Designing a minibinder for a DUF4326 domain-containing protein

A negatively charged aspartate stands among alanines and leucines on a helical surface of the target, a DUF4326 domain-containing protein from Pseudonocardiaceae. A 72-residue, three-helix minibinder lies across this surface and reaches a loop near the target's C-terminus. Every structure here, and every effect on binding, comes from computation rather than measurement.

Target sequence: MIGWSQDELARLELLSAGEPVSVSMRAGVHPRLISWAKSNGLFVRIDRGTKWGNPFVLGRDGDRDTVIERYQHRLACEDSLLAALGELAGKALGCWCAPRRCHGDVLAGILHAGL

Starting binder: SKKVRTYIEAIETLIFILKVQLKKPGASKKIIRFLLRLLRNFIKRLKAAGGKKKTVRFFTREYKKFVKKFNQ

Each variant is made from the incumbent, the best design so far, and compared with it. Mutations are always in the binder, and the residues they contact belong to the target.

1. What do K24Y and L38T do together? Lys24, in a binder loop, forms a salt bridge with the target's Asp79, and Leu38 in helix 2 rests on Gly114. The variant ranks far lower, and the starting design stays. No reliable binding pose emerges. Tyrosine lacks lysine's charge and threonine has less nonpolar reach than leucine, so either could be responsible.

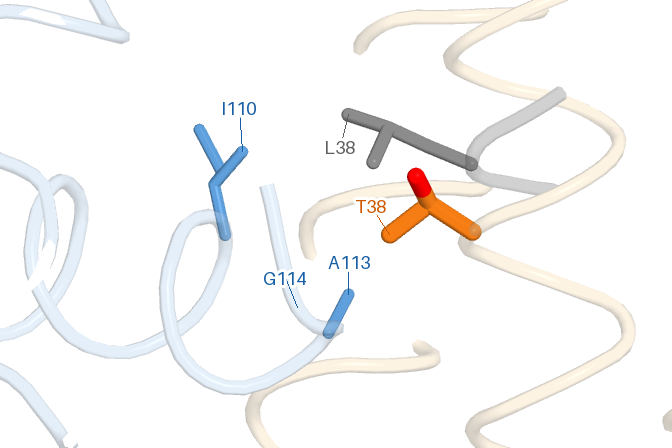
L38T near target Ile110, Ala113 and Gly114, with the old side chain gray, the new one orange and the target's residues blue. Dashes in these pictures mark polar contacts in a single prediction; some don't hold up in repeat predictions, and the text doesn't count them.

2. How does the binder respond to V20W and I31H? Val20 in helix 1 meets the target's Ala76 and Cys77, while Ile31 in helix 2 lies against Asp79, Leu82 and Ala83. The pair is predicted to be severely damaging and is dropped. The complex cannot be modelled with confidence. Tryptophan may crowd the target helix, and polar histidine may suit the patch around Leu82 poorly.

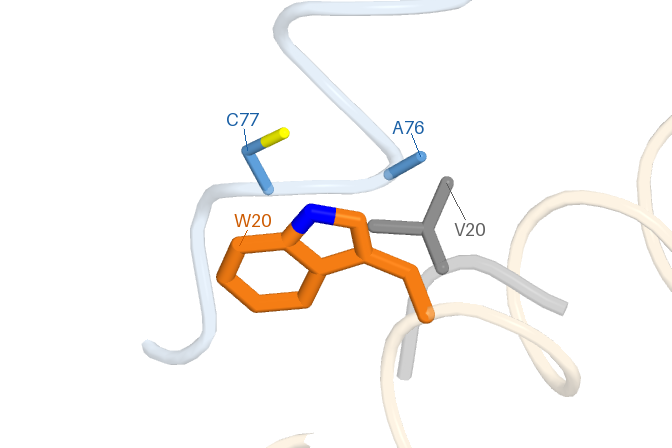
V20W beside target Ala76 and Cys77.

3. What comes of two arginines, T6R and F58R? Thr6 in helix 1 only grazes the target's His112, and Phe58 in helix 3 has no lasting target contact. This variant outperforms in silico and becomes the incumbent. Arg6 brushes the target's Leu14, and Arg58 makes no persistent contact, so the interface offers no clear explanation.

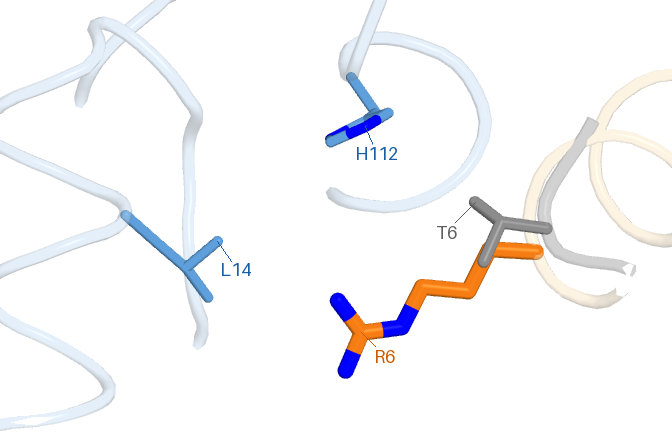
T6R with target Leu14 and His112.

4. What happens with I17S and I31T? Ile17 in helix 1 sits against the target's Ala76 and Leu82, and Ile31 covers Leu82 and its neighbors. Predicted affinity falls sharply, and neither mutation is kept. The binder finds no dependable pose. Small hydroxyl-bearing side chains probably strip nonpolar cover from Leu82, though their separate effects are unknown.

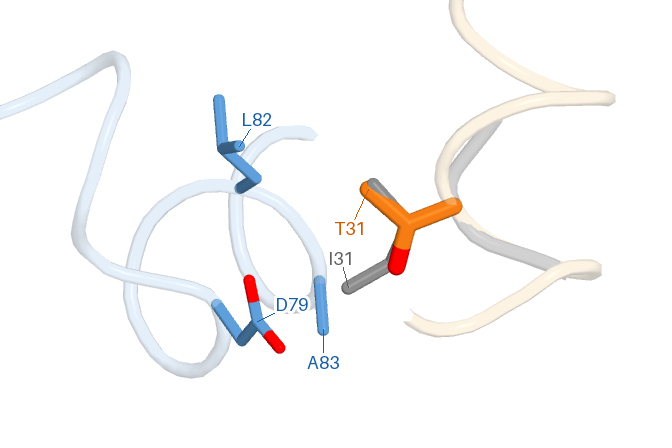
I31T by target Asp79, Leu82 and Ala83, with the variant overlaid on the earlier design's pose.

5. How does I17T fare alongside F34I? Ile17 contacts the target's Ala76 and Leu82, and Phe34 in helix 2 leans on Leu85 and Leu115. The combination is predicted to destabilize the complex greatly, so the incumbent stands. Its placement on the target is uncertain. Both side chains shrink, which may leave gaps against the target's leucines.

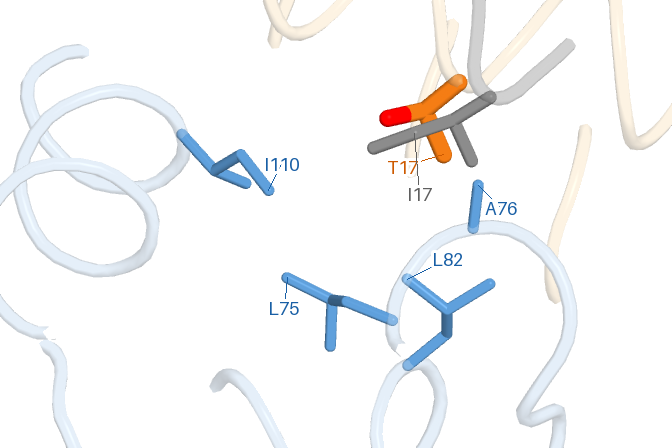
I17T among target Leu75, Ala76, Leu82 and Ile110.

6. And if F34I is paired with Y7L? Tyr7 in helix 1 lies against the target's His112, and Phe34 spans Leu85 and Leu115. This variant underperforms badly in silico and is discarded. Again there is no trustworthy pose. The broad faces of the aromatic rings may matter, but F34I is never tested alone, so its share is unclear.

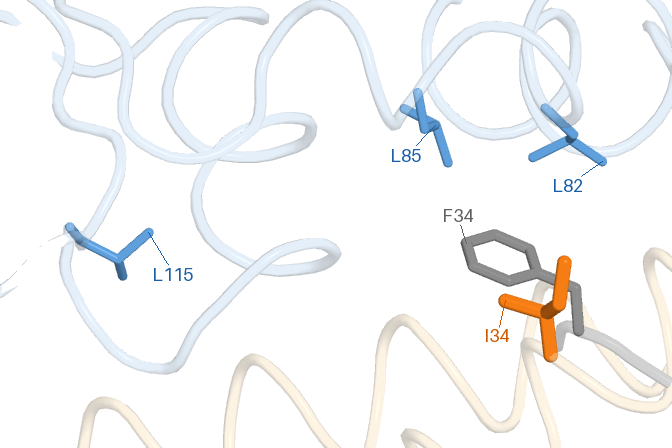
F34I near target Leu82, Leu85 and Leu115.

7. What about Y7F and I31L? Tyr7 touches the target's His112, and Ile31 touches Asp79, Leu82 and Ala83. Conservative as they are, the mutations rank far lower and are rejected. Phe7 meets His112 and Ala113, and Leu31 keeps the same partners. Elsewhere, the binder's Leu14 loses the target's Ile110, and the binder's Phe34 loses Leu85. A small shift in fit may have spread, but the contacts hardly explain so large a drop.

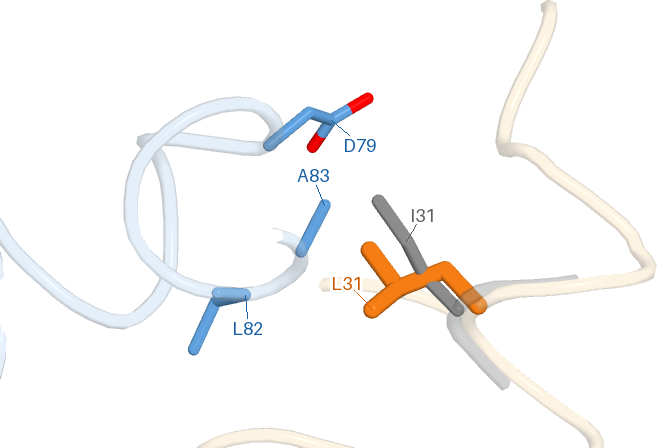
I31L against target Asp79, Leu82 and Ala83.

8. What follows from V20F and Q21K, neighbors in helix 1? Val20 rests on the target's Ala76 and Cys77. Gln21 hydrogen-bonds to Asp79 and the backbone of Ala76, and also touches Leu82. A steep fall in predicted affinity rules the variant out. No convincing pose is found. The ring may be too bulky, and lysine, although opposite in charge to Asp79, may not reproduce the amide's bonding geometry.

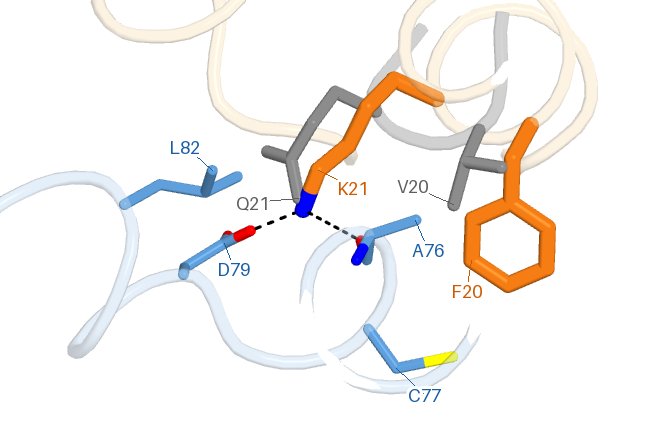
V20F and Q21K facing target Ala76, Cys77, Asp79 and Leu82.

9. What is the effect of F16L with S28K? Phe16 in helix 1 contacts the target's His73 and Ala76, while Ser28, in a loop, just skims Asp79. The pair is predicted to be tolerated, ranking about level, and the incumbent remains. Leu16 lies against Gln72 and His73, and Lys28 still only skims Asp79. Leucine seems an adequate substitute for the ring, and the added charge finds no salt bridge.

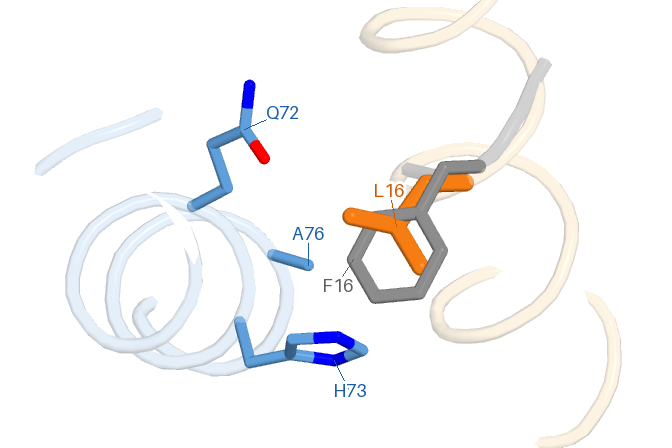
F16L with target Gln72, His73 and Ala76.

10. How do K24R and L38V compare with the incumbent? Lys24 pairs with the target's Asp79, and Leu38 now contacts Leu115. They are predicted to be highly damaging and are not retained. Arg24 keeps the salt bridge and also touches Cys77, hydrogen-bonding to its backbone. Val38 still meets Leu115, and the binder's Arg45 gains a bond to the backbone of His112. However, the binder's Leu14, Val20 and Phe34 lose the target's Ile110, Cys77 and Leu85, respectively. The new polar contacts apparently cannot offset the looser packing.

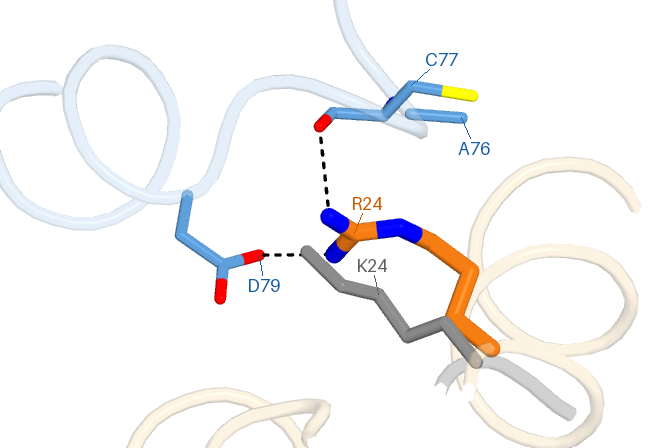
K24R beside target Ala76, Cys77 and Asp79.

11. Where do L35K and F42Y lead? In helix 2, Leu35 lightly touches the target's Leu82, and Phe42 sits against Ile110, His112 and Ala113. The variant ranks much lower and is set aside. It yields no credible pose. A charge beside Leu82 could be costly, as could an extra hydroxyl pressed toward the target's loop.

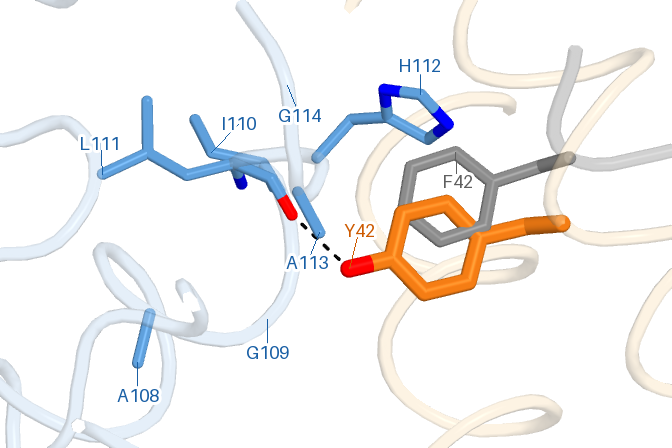
F42Y near target Ile110, His112 and Ala113.

12. What results from A10F and F42R? Ala10 in helix 1 grazes the target's Gly109 and Ile110, and Phe42 contacts Ile110, His112 and Ala113. Predicted affinity falls, leaving the incumbent in place. Phe10 settles on Gly109, while Arg42 touches His112 and hydrogen-bonds to the backbones of Gly109 and Leu111. The binder's Arg45 trades its backbone bond with Ala113 for contacts with His112, and its Val20 loses Cys77. Extra bulk and less nonpolar contact at position 42 may outweigh the new bonds.

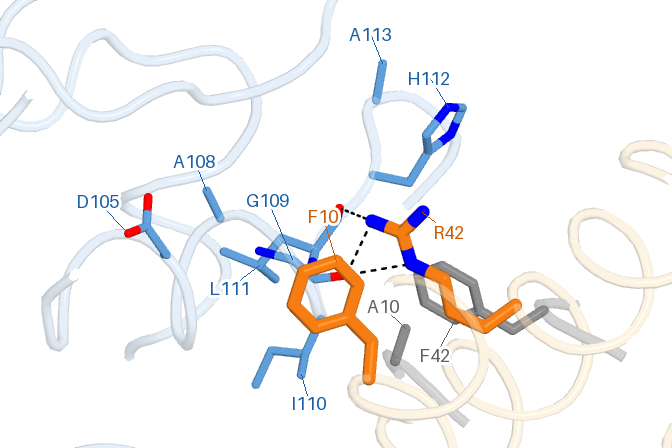
F42R and A10F around target Gly109, Ile110, Leu111 and His112.

13. Do E12K and K23G make a difference? Glu12 and Lys23 both lie in helix 1, and neither holds a contact with the target. The pair is predicted to be advantageous and is carried forward in a new incumbent. Lys12 and Gly23 also make no lasting contact, and the binder's Arg45 loses its bond to the backbone of the target's Ala113. The contacts do not account for the gain, which might arise within the binder itself.

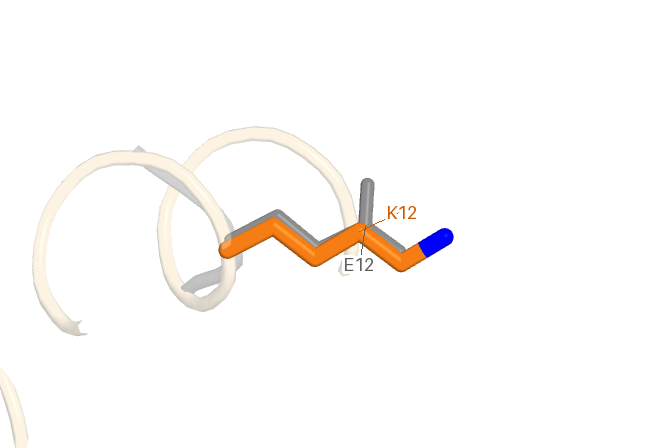
E12K, with no target residue close enough to be drawn.

14. What do I31S and R45V bring? Ile31 lies on the target's Asp79, Leu82 and Ala83, and Arg45 in helix 2 touches Ala113. The variant underperforms in silico and goes no further. Ser31 scarcely reaches Leu82 and Ala83, and Val45 has no stable partner. Both shorter side chains withdraw from the target, a plausible cause of the decline.

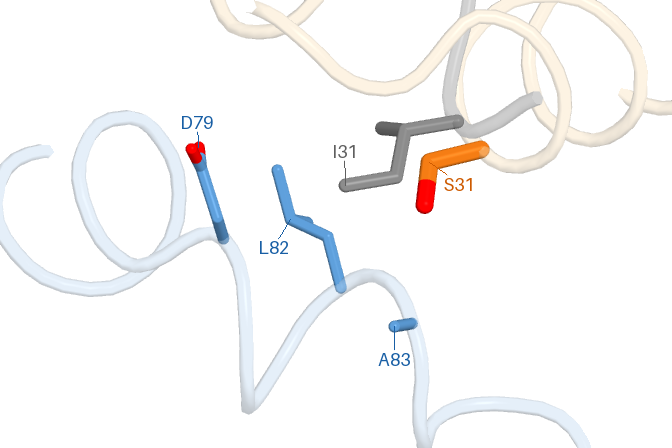
I31S with target Asp79, Leu82 and Ala83.

15. How does the complex take A10G and F42L? Ala10 brushes the target's Gly109 and Ile110, while Phe42 meets Ile110, His112 and Ala113. Together the mutations are predicted to stabilize the complex, and both enter the incumbent. Gly10 stays in light contact, and Leu42 keeps Ala113. The binder's Arg6 now rests on the target's His112, its Tyr7 hydrogen-bonds to Glu19, and its Ile17 reaches Ile110. Less bulk may let helix 1 seat better, consistent with the poorer showing of larger residues at these positions, though neither mutation can be credited alone.

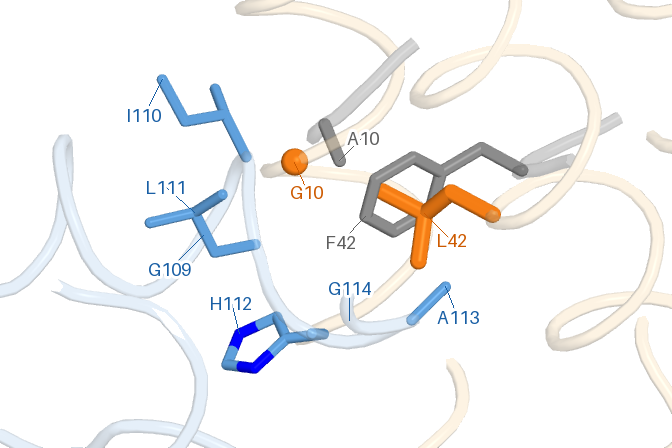
F42L and A10G by target Gly109, Ile110, His112 and Ala113.

16. What changes with V20K and R61K? Val20 contacts the target's Ala76, and Arg61 in helix 3 has no regular partner on the target. Predicted affinity is essentially unchanged, so the incumbent is kept. Lys20 still touches Ala76, and Lys61 remains out of contact. Lysine's slim, flexible stem may fit where the rings of tryptophan and phenylalanine would not, although those came with other interface mutations.

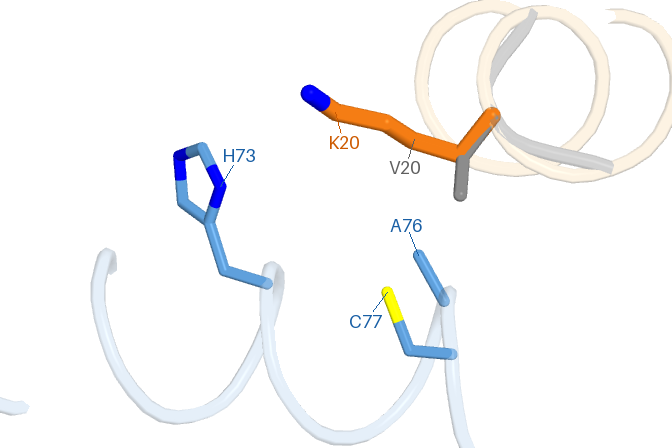
V20K near target His73, Ala76 and Cys77.

17. How do R6K and I31A perform? Arg6 now forms a salt bridge with the target's Glu19 and lies against His112, while Ile31 covers Asp79, Leu82 and Ala83. The variant ranks lower and is not adopted. Lys6 preserves both of arginine's interactions, but Ala31 hardly reaches its partners. The binder's Ile17 also loses Ile110, and its Leu38 loses Leu115. This points to reduced packing at position 31 as the likelier cause, without proving it.

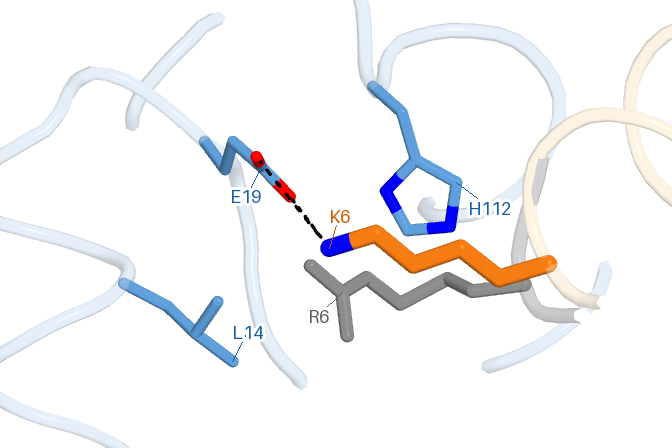
R6K with target Leu14, Glu19 and His112.

18. What is the outcome of R6A with Y7I? Arg6 and Tyr7 both rest on the target's His112 and engage Glu19, through a salt bridge and a hydrogen bond respectively. The pair is predicted to destabilize the complex, and the incumbent holds. Ala6 only grazes His112, and Ile7 keeps no firm contact. Helix 2 gains contacts with His112 and Ala113, but the binder's Thr13, Ile17 and Leu38 lose their packing against Gln72, Ile110 and Leu111, respectively. Giving up the links to Glu19 probably loosens this end of helix 1.

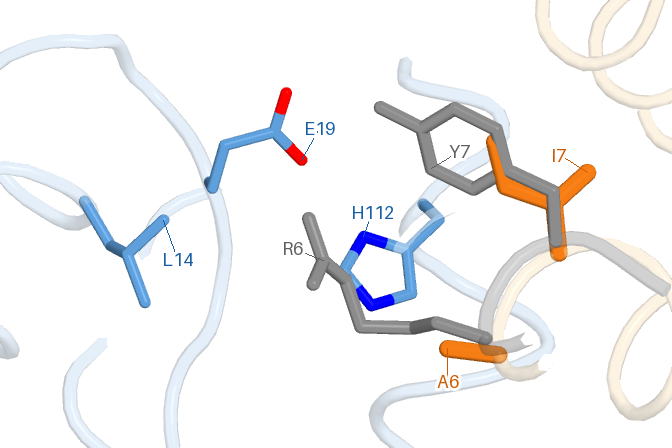
R6A and Y7I beside target Leu14, Glu19 and His112.

19. What do Y7H and Q21M produce? Tyr7 bonds to the target's Glu19 and touches His112. Gln21 bonds to Asp79 and the Ala76 backbone and touches Leu82. Predicted affinity drops steeply, and the incumbent is retained. His7 touches and hydrogen-bonds to His112 but misses Glu19, while Met21 keeps only Leu82. The binder's Leu42 gains His112, yet its Arg6, Phe16 and Ile17 lose His112, Ala76 and Ile110, respectively. Helix 1 likely suffers from losing polar anchors at both ends.

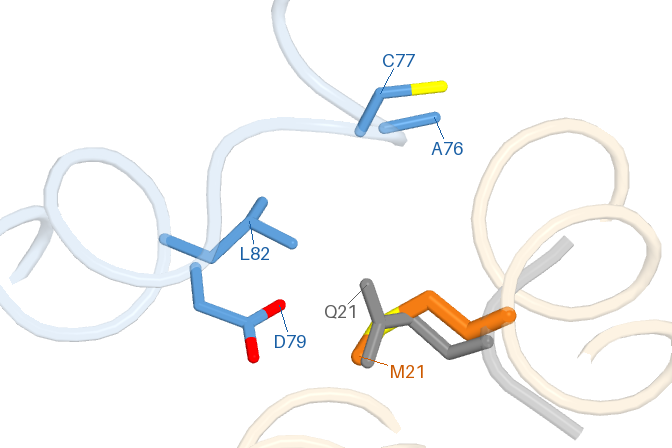
Q21M facing target Ala76, Cys77, Asp79 and Leu82.

The best design overall is variant 15, which carries T6R, A10G, E12K, K23G, F42L and F58R. It ranks far higher than the starting binder, and its interface is predicted with confidence.

Final binder: SKKVRRYIEGIKTLIFILKVQLGKPGASKKIIRFLLRLLRNLIKRLKAAGGKKKTVRRFTREYKKFVKKFNQ

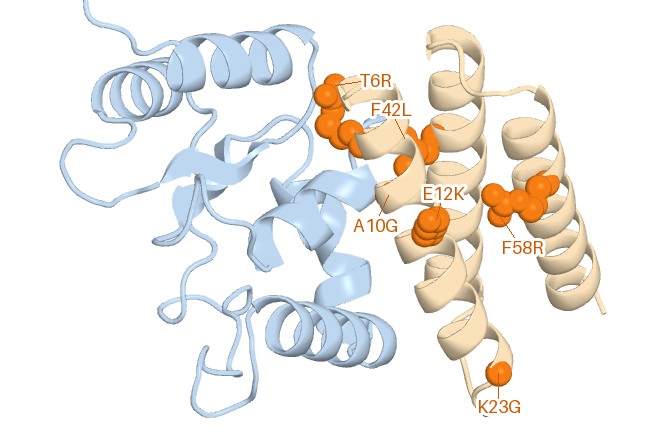
The whole final complex, with the target pale blue, the binder pale orange and side chains that differ from the start as orange spheres.

What does this target want from a binder? The predictions favor a nonpolar center flanked by polar anchors, although paired mutations make each position's role an inference. In the center, the binder's Ile17, Ile31, Phe34, Leu35 and Leu38 cover the target's Leu82, Leu85, Ile110, Leu111 and Leu115. Full-sized hydrophobic side chains are preferred here, and every variant that replaces Ile31 ranks lower, even with leucine.

On one flank, the models favor the binder's Gln21 amide and Lys24 charge against the target's Asp79. On the other, they favor a positive side chain at binder position 6 and tyrosine at 7, facing the target's Glu19 and His112, with the binder's Arg45 also reaching Glu19. Glycine at binder position 10 and leucine at 42 do well together near the target's Ile110 and Ala113, while position 16 accepts leucine and position 20 lysine.

The predictions argue against small or polar residues in the center, large rings at binder positions 10 and 20, tyrosine or arginine at 42, and new hydrogen bonds bought at the cost of nonpolar packing.